Researcher: What is the target?

Modeller: It is a TIGR01244 family phosphatase from Hyphomicrobiales, possibly just one domain of the protein.

Researcher: And the site? The binder is a nanobody, with residues numbered sequentially along each chain.

Target: MTTGVDRGLPADMREIGESFAVSGQISLAHVRAIADAGFSVIICNRPDGEAPDQPGAAQIETEARRLGLAFHYIPVFHSGLTSENVEATRRAVSQADGPIFAYCRSGARSSNLHALTMS

Starting nanobody: QVQLQESGGGLVQAGGSLRLSCAVSGSIFSILFMDWYRQAPGKQRELVASLYFTGKANYADSVKGRFTITRDNAKNTVYLQMNSLKPEDTAVYYCHAIARVSPSYPELYDYWGQGTQVTVSS

Predicted complex (target, then binder):
């Protein structure tokens, strides 16, 4: 039996309760799977230009909007999480009509930011 | 150890209703999907309904509008409300979950119940 385990979602996705998930870098193909899984929002926490083959945040945003998802670019730099990152994330959460998918390079920055915004 | 236990099956007349329950017990970190499959004699097992952790539900075309999958997160229990039952709904119904058992290990594991018989008489 072929399971639908991945169902096109990023293999490294980590769910955080019922309303939030994180992963590393996503592709344009992942955006459709994210929409199909019932997410309403994508947050990009990865600054553009971290890797030469990185899809730009704008490319992901275009596909997200085409599929009816809200999109927020809230880049977290290697210098660390900022109060501006936390405030922007709280606004995105307050505006969300459903579950949120956040990504960076590995998901670690997205997970840490979520923890700060929910504490 | 994680266990899935179905209940609520039985014999029902065509046009009737049943509600199946599937309780998940054991050490579990998170459940990504909870699904109902069914297998009629001589047929392949088929996905009937699926519920993502986000609350998104999907249904096989043959049951849309008649079956509803819901979840009670406090009880780690999924339900399948089956209305307007037809003889072709006769099958063993299996609960299925895809879950993580530990925050330290990212792997997803499949868990299956033993199945519950639903028989719809004409």

Modeller: The site is mostly loops near the target's N-terminus, plus the stretch from Asp36 to Phe39 and nearby Pro99. All structures and outcomes here are computed, not measured.

Researcher: The first mutant changes phenylalanine 53 to valine, in CDR2. What happens?

Modeller: It is predicted to weaken binding greatly. The binder's Phe53 lies against the target's Met13, Glu15, Glu18 and Phe39, and with valine the model finds no reliable pose. A short, branched side chain probably cannot cover that patch.

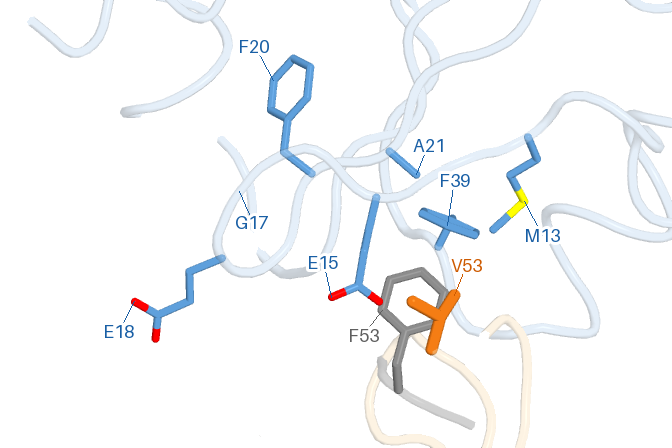
Phenylalanine 53 to valine near the target's Met13, Glu15, Glu18 and Phe39, with the old side chain gray, the new one orange and target residues blue. The close-ups each come from a single predicted structure, whose polar contacts are dashed; the text goes by what most predictions agree on, which may be fewer bonds.

Researcher: What about aspartate 35 to alanine in CDR1, with threonine 54 to aspartate in CDR2?

Modeller: That mutant ranks far lower and cannot be placed with confidence. In the parent sequence, Asp35 forms a salt bridge with the target's Arg7, while Thr54 hydrogen-bonds to the target's Ala37 backbone and touches its Phe39 and Pro99. Removing the charge partner or putting a charge beside nonpolar residues could each be costly.

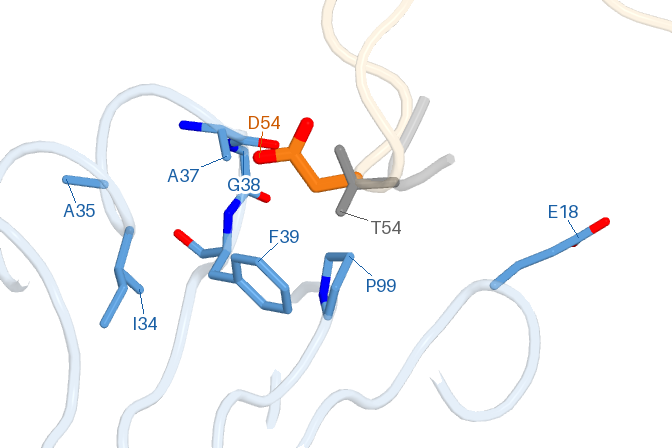
Threonine 54 to aspartate, laid onto the parent's pose, near the target's Ala37, Phe39 and Pro99.

Researcher: And isoleucine 98 to threonine with valine 101 to proline, both in CDR3?

Modeller: The ranking is about unchanged, so the parent sequence stays. Threonine gives up Ile98's contact with the target's Val5, and neither residue at 101 engages the target consistently. The binder's Phe53 also loses Met13, and its Asn73 loses a hydrogen bond to Glu18, so these contacts seem dispensable.

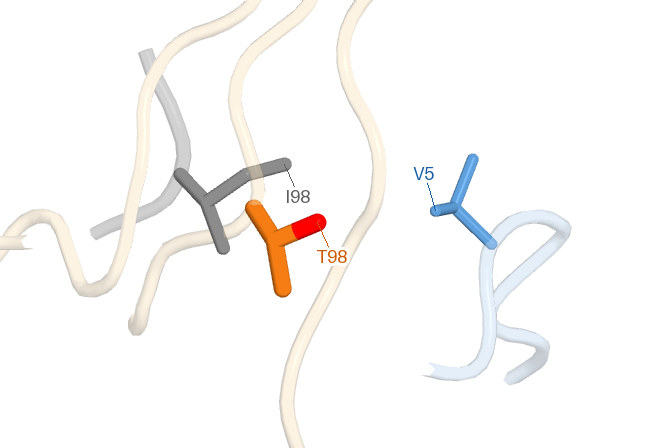
Isoleucine 98 to threonine beside the target's Val5.

Researcher: How does phenylalanine 53 to valine fare with serine 104 to glutamate, in CDR3?

Modeller: It is much less likely to bind, by the model, and its placement is uncertain. Ser104 has no lasting target contact, and the valine alone is enough to give such a drop.

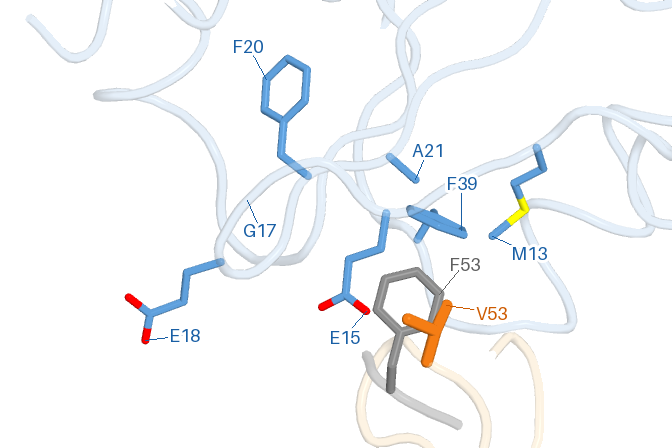
Phenylalanine 53 to valine amid the target's Met13, Glu15, Glu18 and Phe39.

Researcher: Suppose we change phenylalanine 53 to serine, and leucine 108 to proline in CDR3?

Modeller: The pair is predicted to diminish binding sharply, leaving no dependable pose. Small, polar serine presumably cannot replace the ring. Leu108 does not hold the target, but proline could distort its loop, so either substitution may contribute.

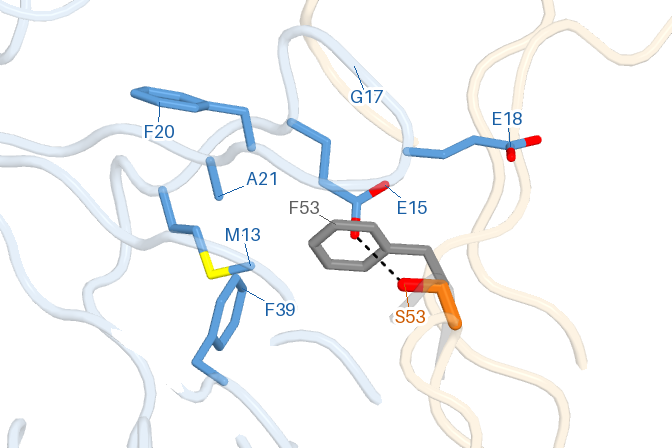
Phenylalanine 53 to serine near the target's Met13, Glu15 and Phe39.

Researcher: What does arginine 100 to histidine do in CDR3?

Modeller: It ranks lower. Histidine keeps the hydrogen bond to the target's Met13 backbone and touches Arg14, but the salt bridge with Glu15 disappears. The binder's Ser30 also loses its hydrogen bond to Glu15. Despite new contacts from CDR2, a shorter, mostly neutral side chain seems a poor partner for this glutamate.

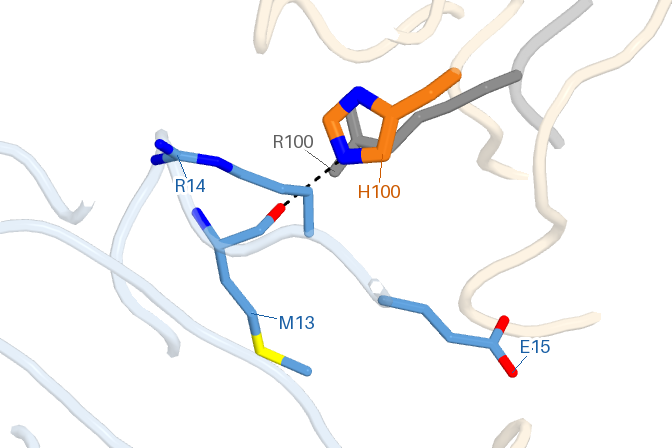
Arginine 100 to histidine beside the target's Met13, Arg14 and Glu15.

Researcher: Take tyrosine 52 to tryptophan with lysine 56 to serine, both in CDR2.

Modeller: This mutant ranks much lower, with no trustworthy pose. Both original residues rest against the target's Ala37, and Lys56 also reaches Gly38. Tryptophan may crowd that surface, or serine may leave it uncovered.

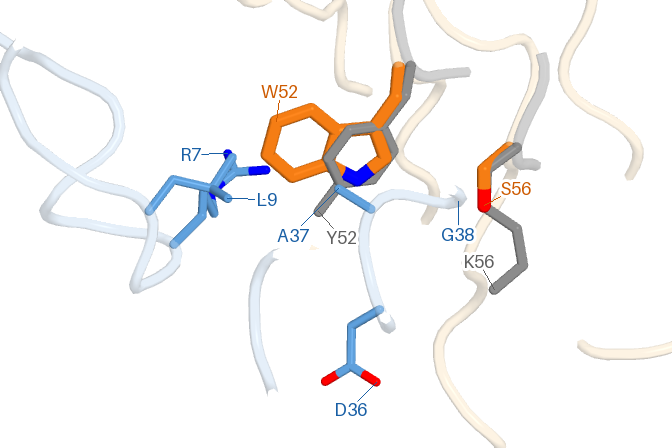
Tyrosine 52 to tryptophan and lysine 56 to serine near the target's Ala37 and Gly38.

Researcher: And phenylalanine 53 to valine with proline 106 to isoleucine, in CDR3?

Modeller: Together they are predicted to weaken binding severely, and the docking is again uncertain. Pro106 makes no regular target contact. The missing ring at 53 could account for the whole drop, masking any effect of isoleucine.

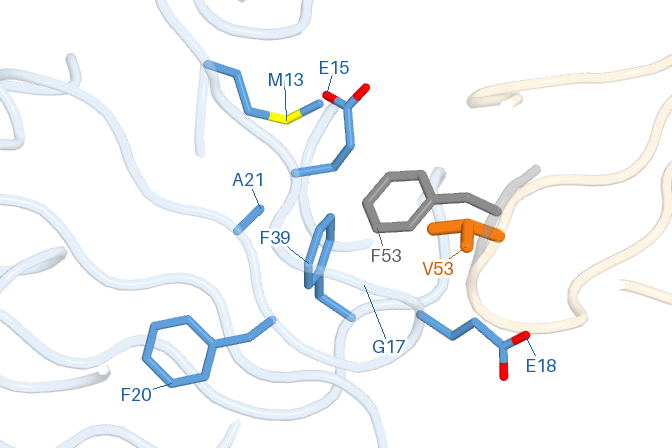
Phenylalanine 53 to valine, laid onto the parent's pose, near the target's Met13, Glu15 and Phe39.

Researcher: What about tyrosine 52 to isoleucine alone?

Modeller: By the model, it is less likely to bind. Isoleucine still touches the target's Ala37. The binder's Asp110 gains a hydrogen bond to the target's Gly4 backbone, while Asn73 loses its bond to Glu18. These contacts do not clearly explain the decline.

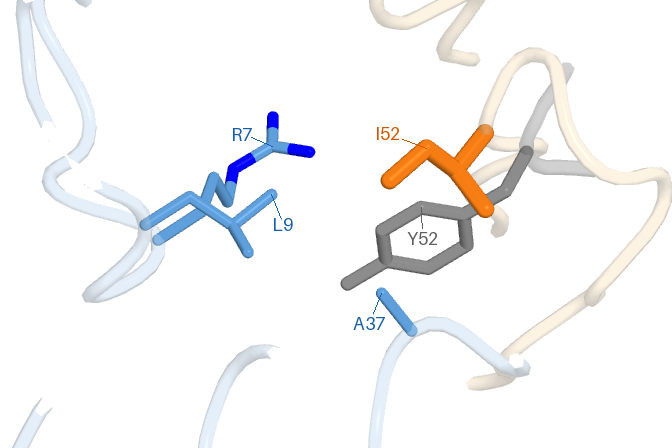
Tyrosine 52 to isoleucine near the target's Arg7, Leu9 and Ala37.

Researcher: How about aspartate 35 to tyrosine with threonine 54 to tyrosine?

Modeller: The ranking falls far lower, and no convincing pose emerges. Tyrosine cannot form a salt bridge with the target's Arg7, and may be too bulky for threonine's place by Ala37 and Phe39. Since these positions only change together, their effects cannot be separated.

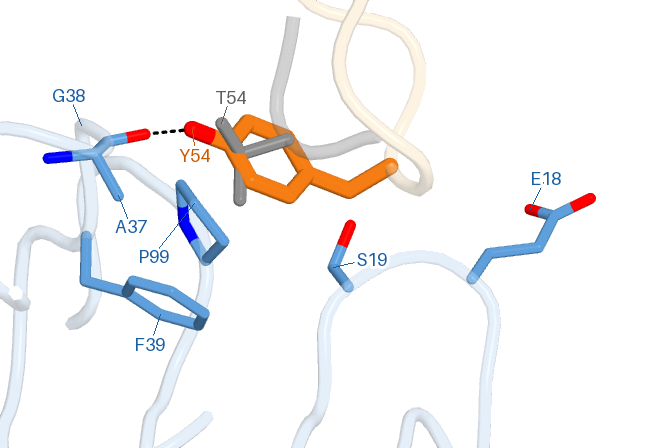
Threonine 54 to tyrosine near the target's Ala37, Phe39 and Pro99.

Researcher: And leucine 32 to tyrosine in CDR1, with arginine 100 to leucine?

Modeller: They are predicted to diminish binding greatly, with no secure placement. The binder's Leu32 and Arg100 both contact the target's Met13 and Glu15. Leucine at 100 removes the positive charge, which fits the histidine result, though the larger ring at 32 may also interfere.

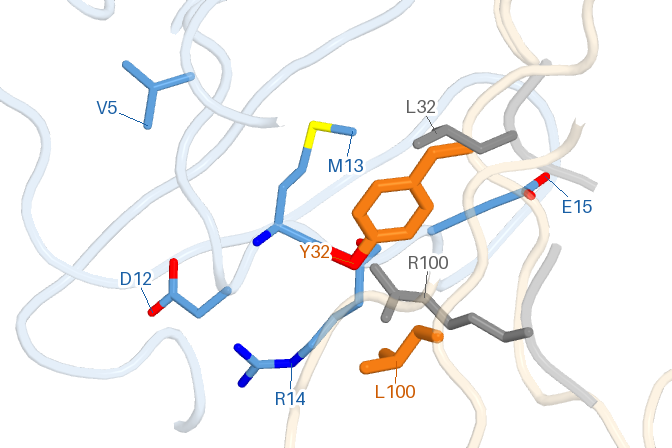
Leucine 32 to tyrosine and arginine 100 to leucine near the target's Met13 and Glu15.

Researcher: What happens with isoleucine 98 to threonine and leucine 108 to lysine?

Modeller: The pair is predicted to strengthen binding greatly, and this becomes the parent sequence. Lys108 hydrogen-bonds to the backbone of the target's Ala11 and Met13, as a long side chain ending in an amine can and leucine cannot.

The pose shifts too. Thr98 lets go of the target's Val5, but the binder's framework takes over: Tyr37 bonds to the Val5 backbone and Leu47 nestles against that residue. The binder's Tyr52 gains the target's Arg7, while Phe53 and Arg100 release Met13. Lysine is a plausible driver, but neither substitution appears alone.

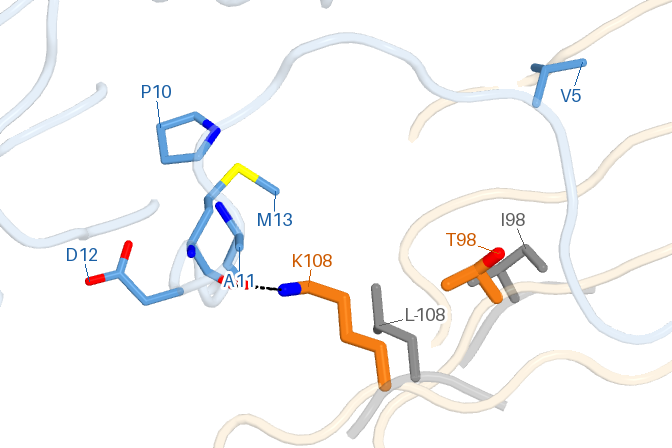
Leucine 108 to lysine and isoleucine 98 to threonine near the target's Val5, Ala11 and Met13.

Researcher: On that parent, what does valine 101 to proline do?

Modeller: It ranks lower. Neither residue holds the target, yet the binder's Tyr37 and Leu47 lose Val5, and its Asp110 loses Thr3. Proline may restrict CDR3 in a way this pose tolerates poorly, although the earlier mutant containing it ranks level with its parent.

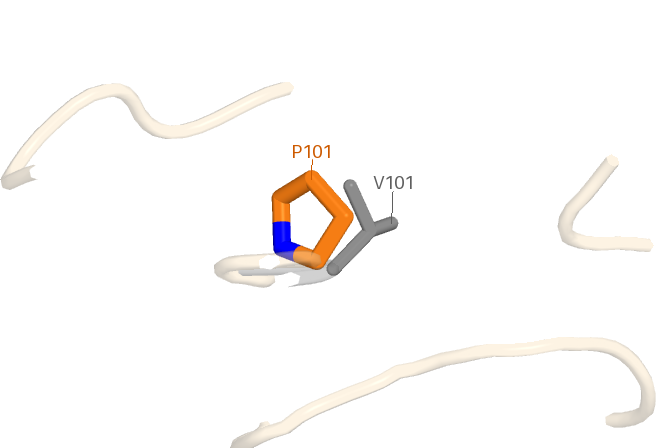
Valine 101 to proline, with no target residue close enough to draw.

Researcher: And lysine 56 to tyrosine?

Modeller: The substitution is predicted to weaken binding. Tyrosine touches the target's Ala37 and Gly38 just as lysine does, so the contacts leave the difference unexplained.

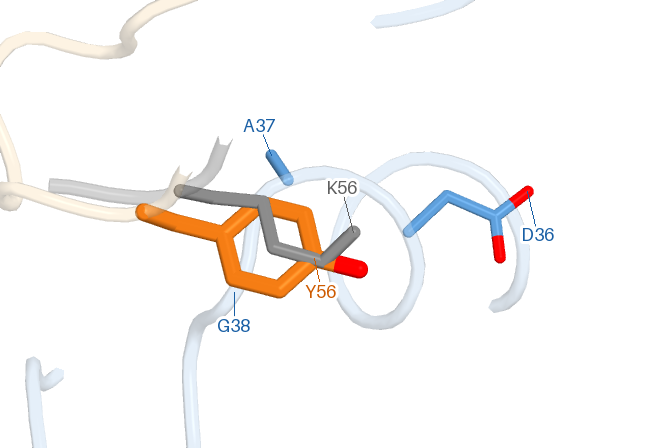
Lysine 56 to tyrosine near the target's Asp36, Ala37 and Gly38.

Researcher: What about serine 50 to glycine, in CDR2?

Modeller: It is predicted to boost binding and is carried forward. Serine's hydrogen bond to the target's Arg7 goes, and glycine only grazes that residue, but the binder's Tyr52 now reaches the target's Asp36. The extra room or flexibility may let CDR2 settle more closely.

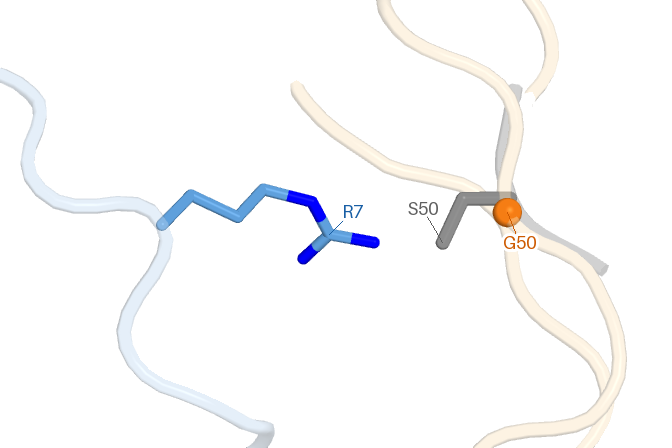
Serine 50 to glycine beside the target's Arg7.

Researcher: Which design is best overall?

Modeller: That one, carrying Gly50, Thr98 and Lys108. It ranks far higher than the start, with a confidently predicted interface.

Final nanobody: QVQLQESGGGLVQAGGSLRLSCAVSGSIFSILFMDWYRQAPGKQRELVAGLYFTGKANYADSVKGRFTITRDNAKNTVYLQMNSLKPEDTAVYYCHATARVSPSYPEKYDYWGQGTQVTVSS

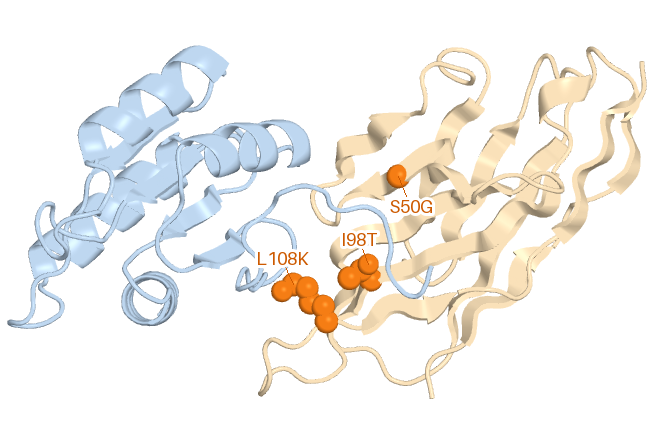
The final complex, with the target pale blue, the binder pale orange and the side chains that differ from the start as orange spheres.

Researcher: So what does this target want from a binder?

Modeller: The predictions favor a large aromatic side chain at binder position 53, against the target's Glu15 and Phe39, and a positive charge at 100, paired with Glu15. They also favor Lys108 reaching the target's Ala11 and Met13 backbone, in combination with Thr98, in a pose where the binder's Tyr37 and Leu47 hold Val5.

Around the target's Arg7 and Ala37, they favor glycine at binder position 50, tyrosine at 52 and lysine at 56. Keeping acidic Asp35 and small, polar Thr54 also looks preferable, though the evidence comes only from paired substitutions. The changes to avoid, by the model, are shrinking 53, neutralizing 100, replacing the tyrosine at 52, putting a ring at 56 and, in the final pose, introducing proline at 101.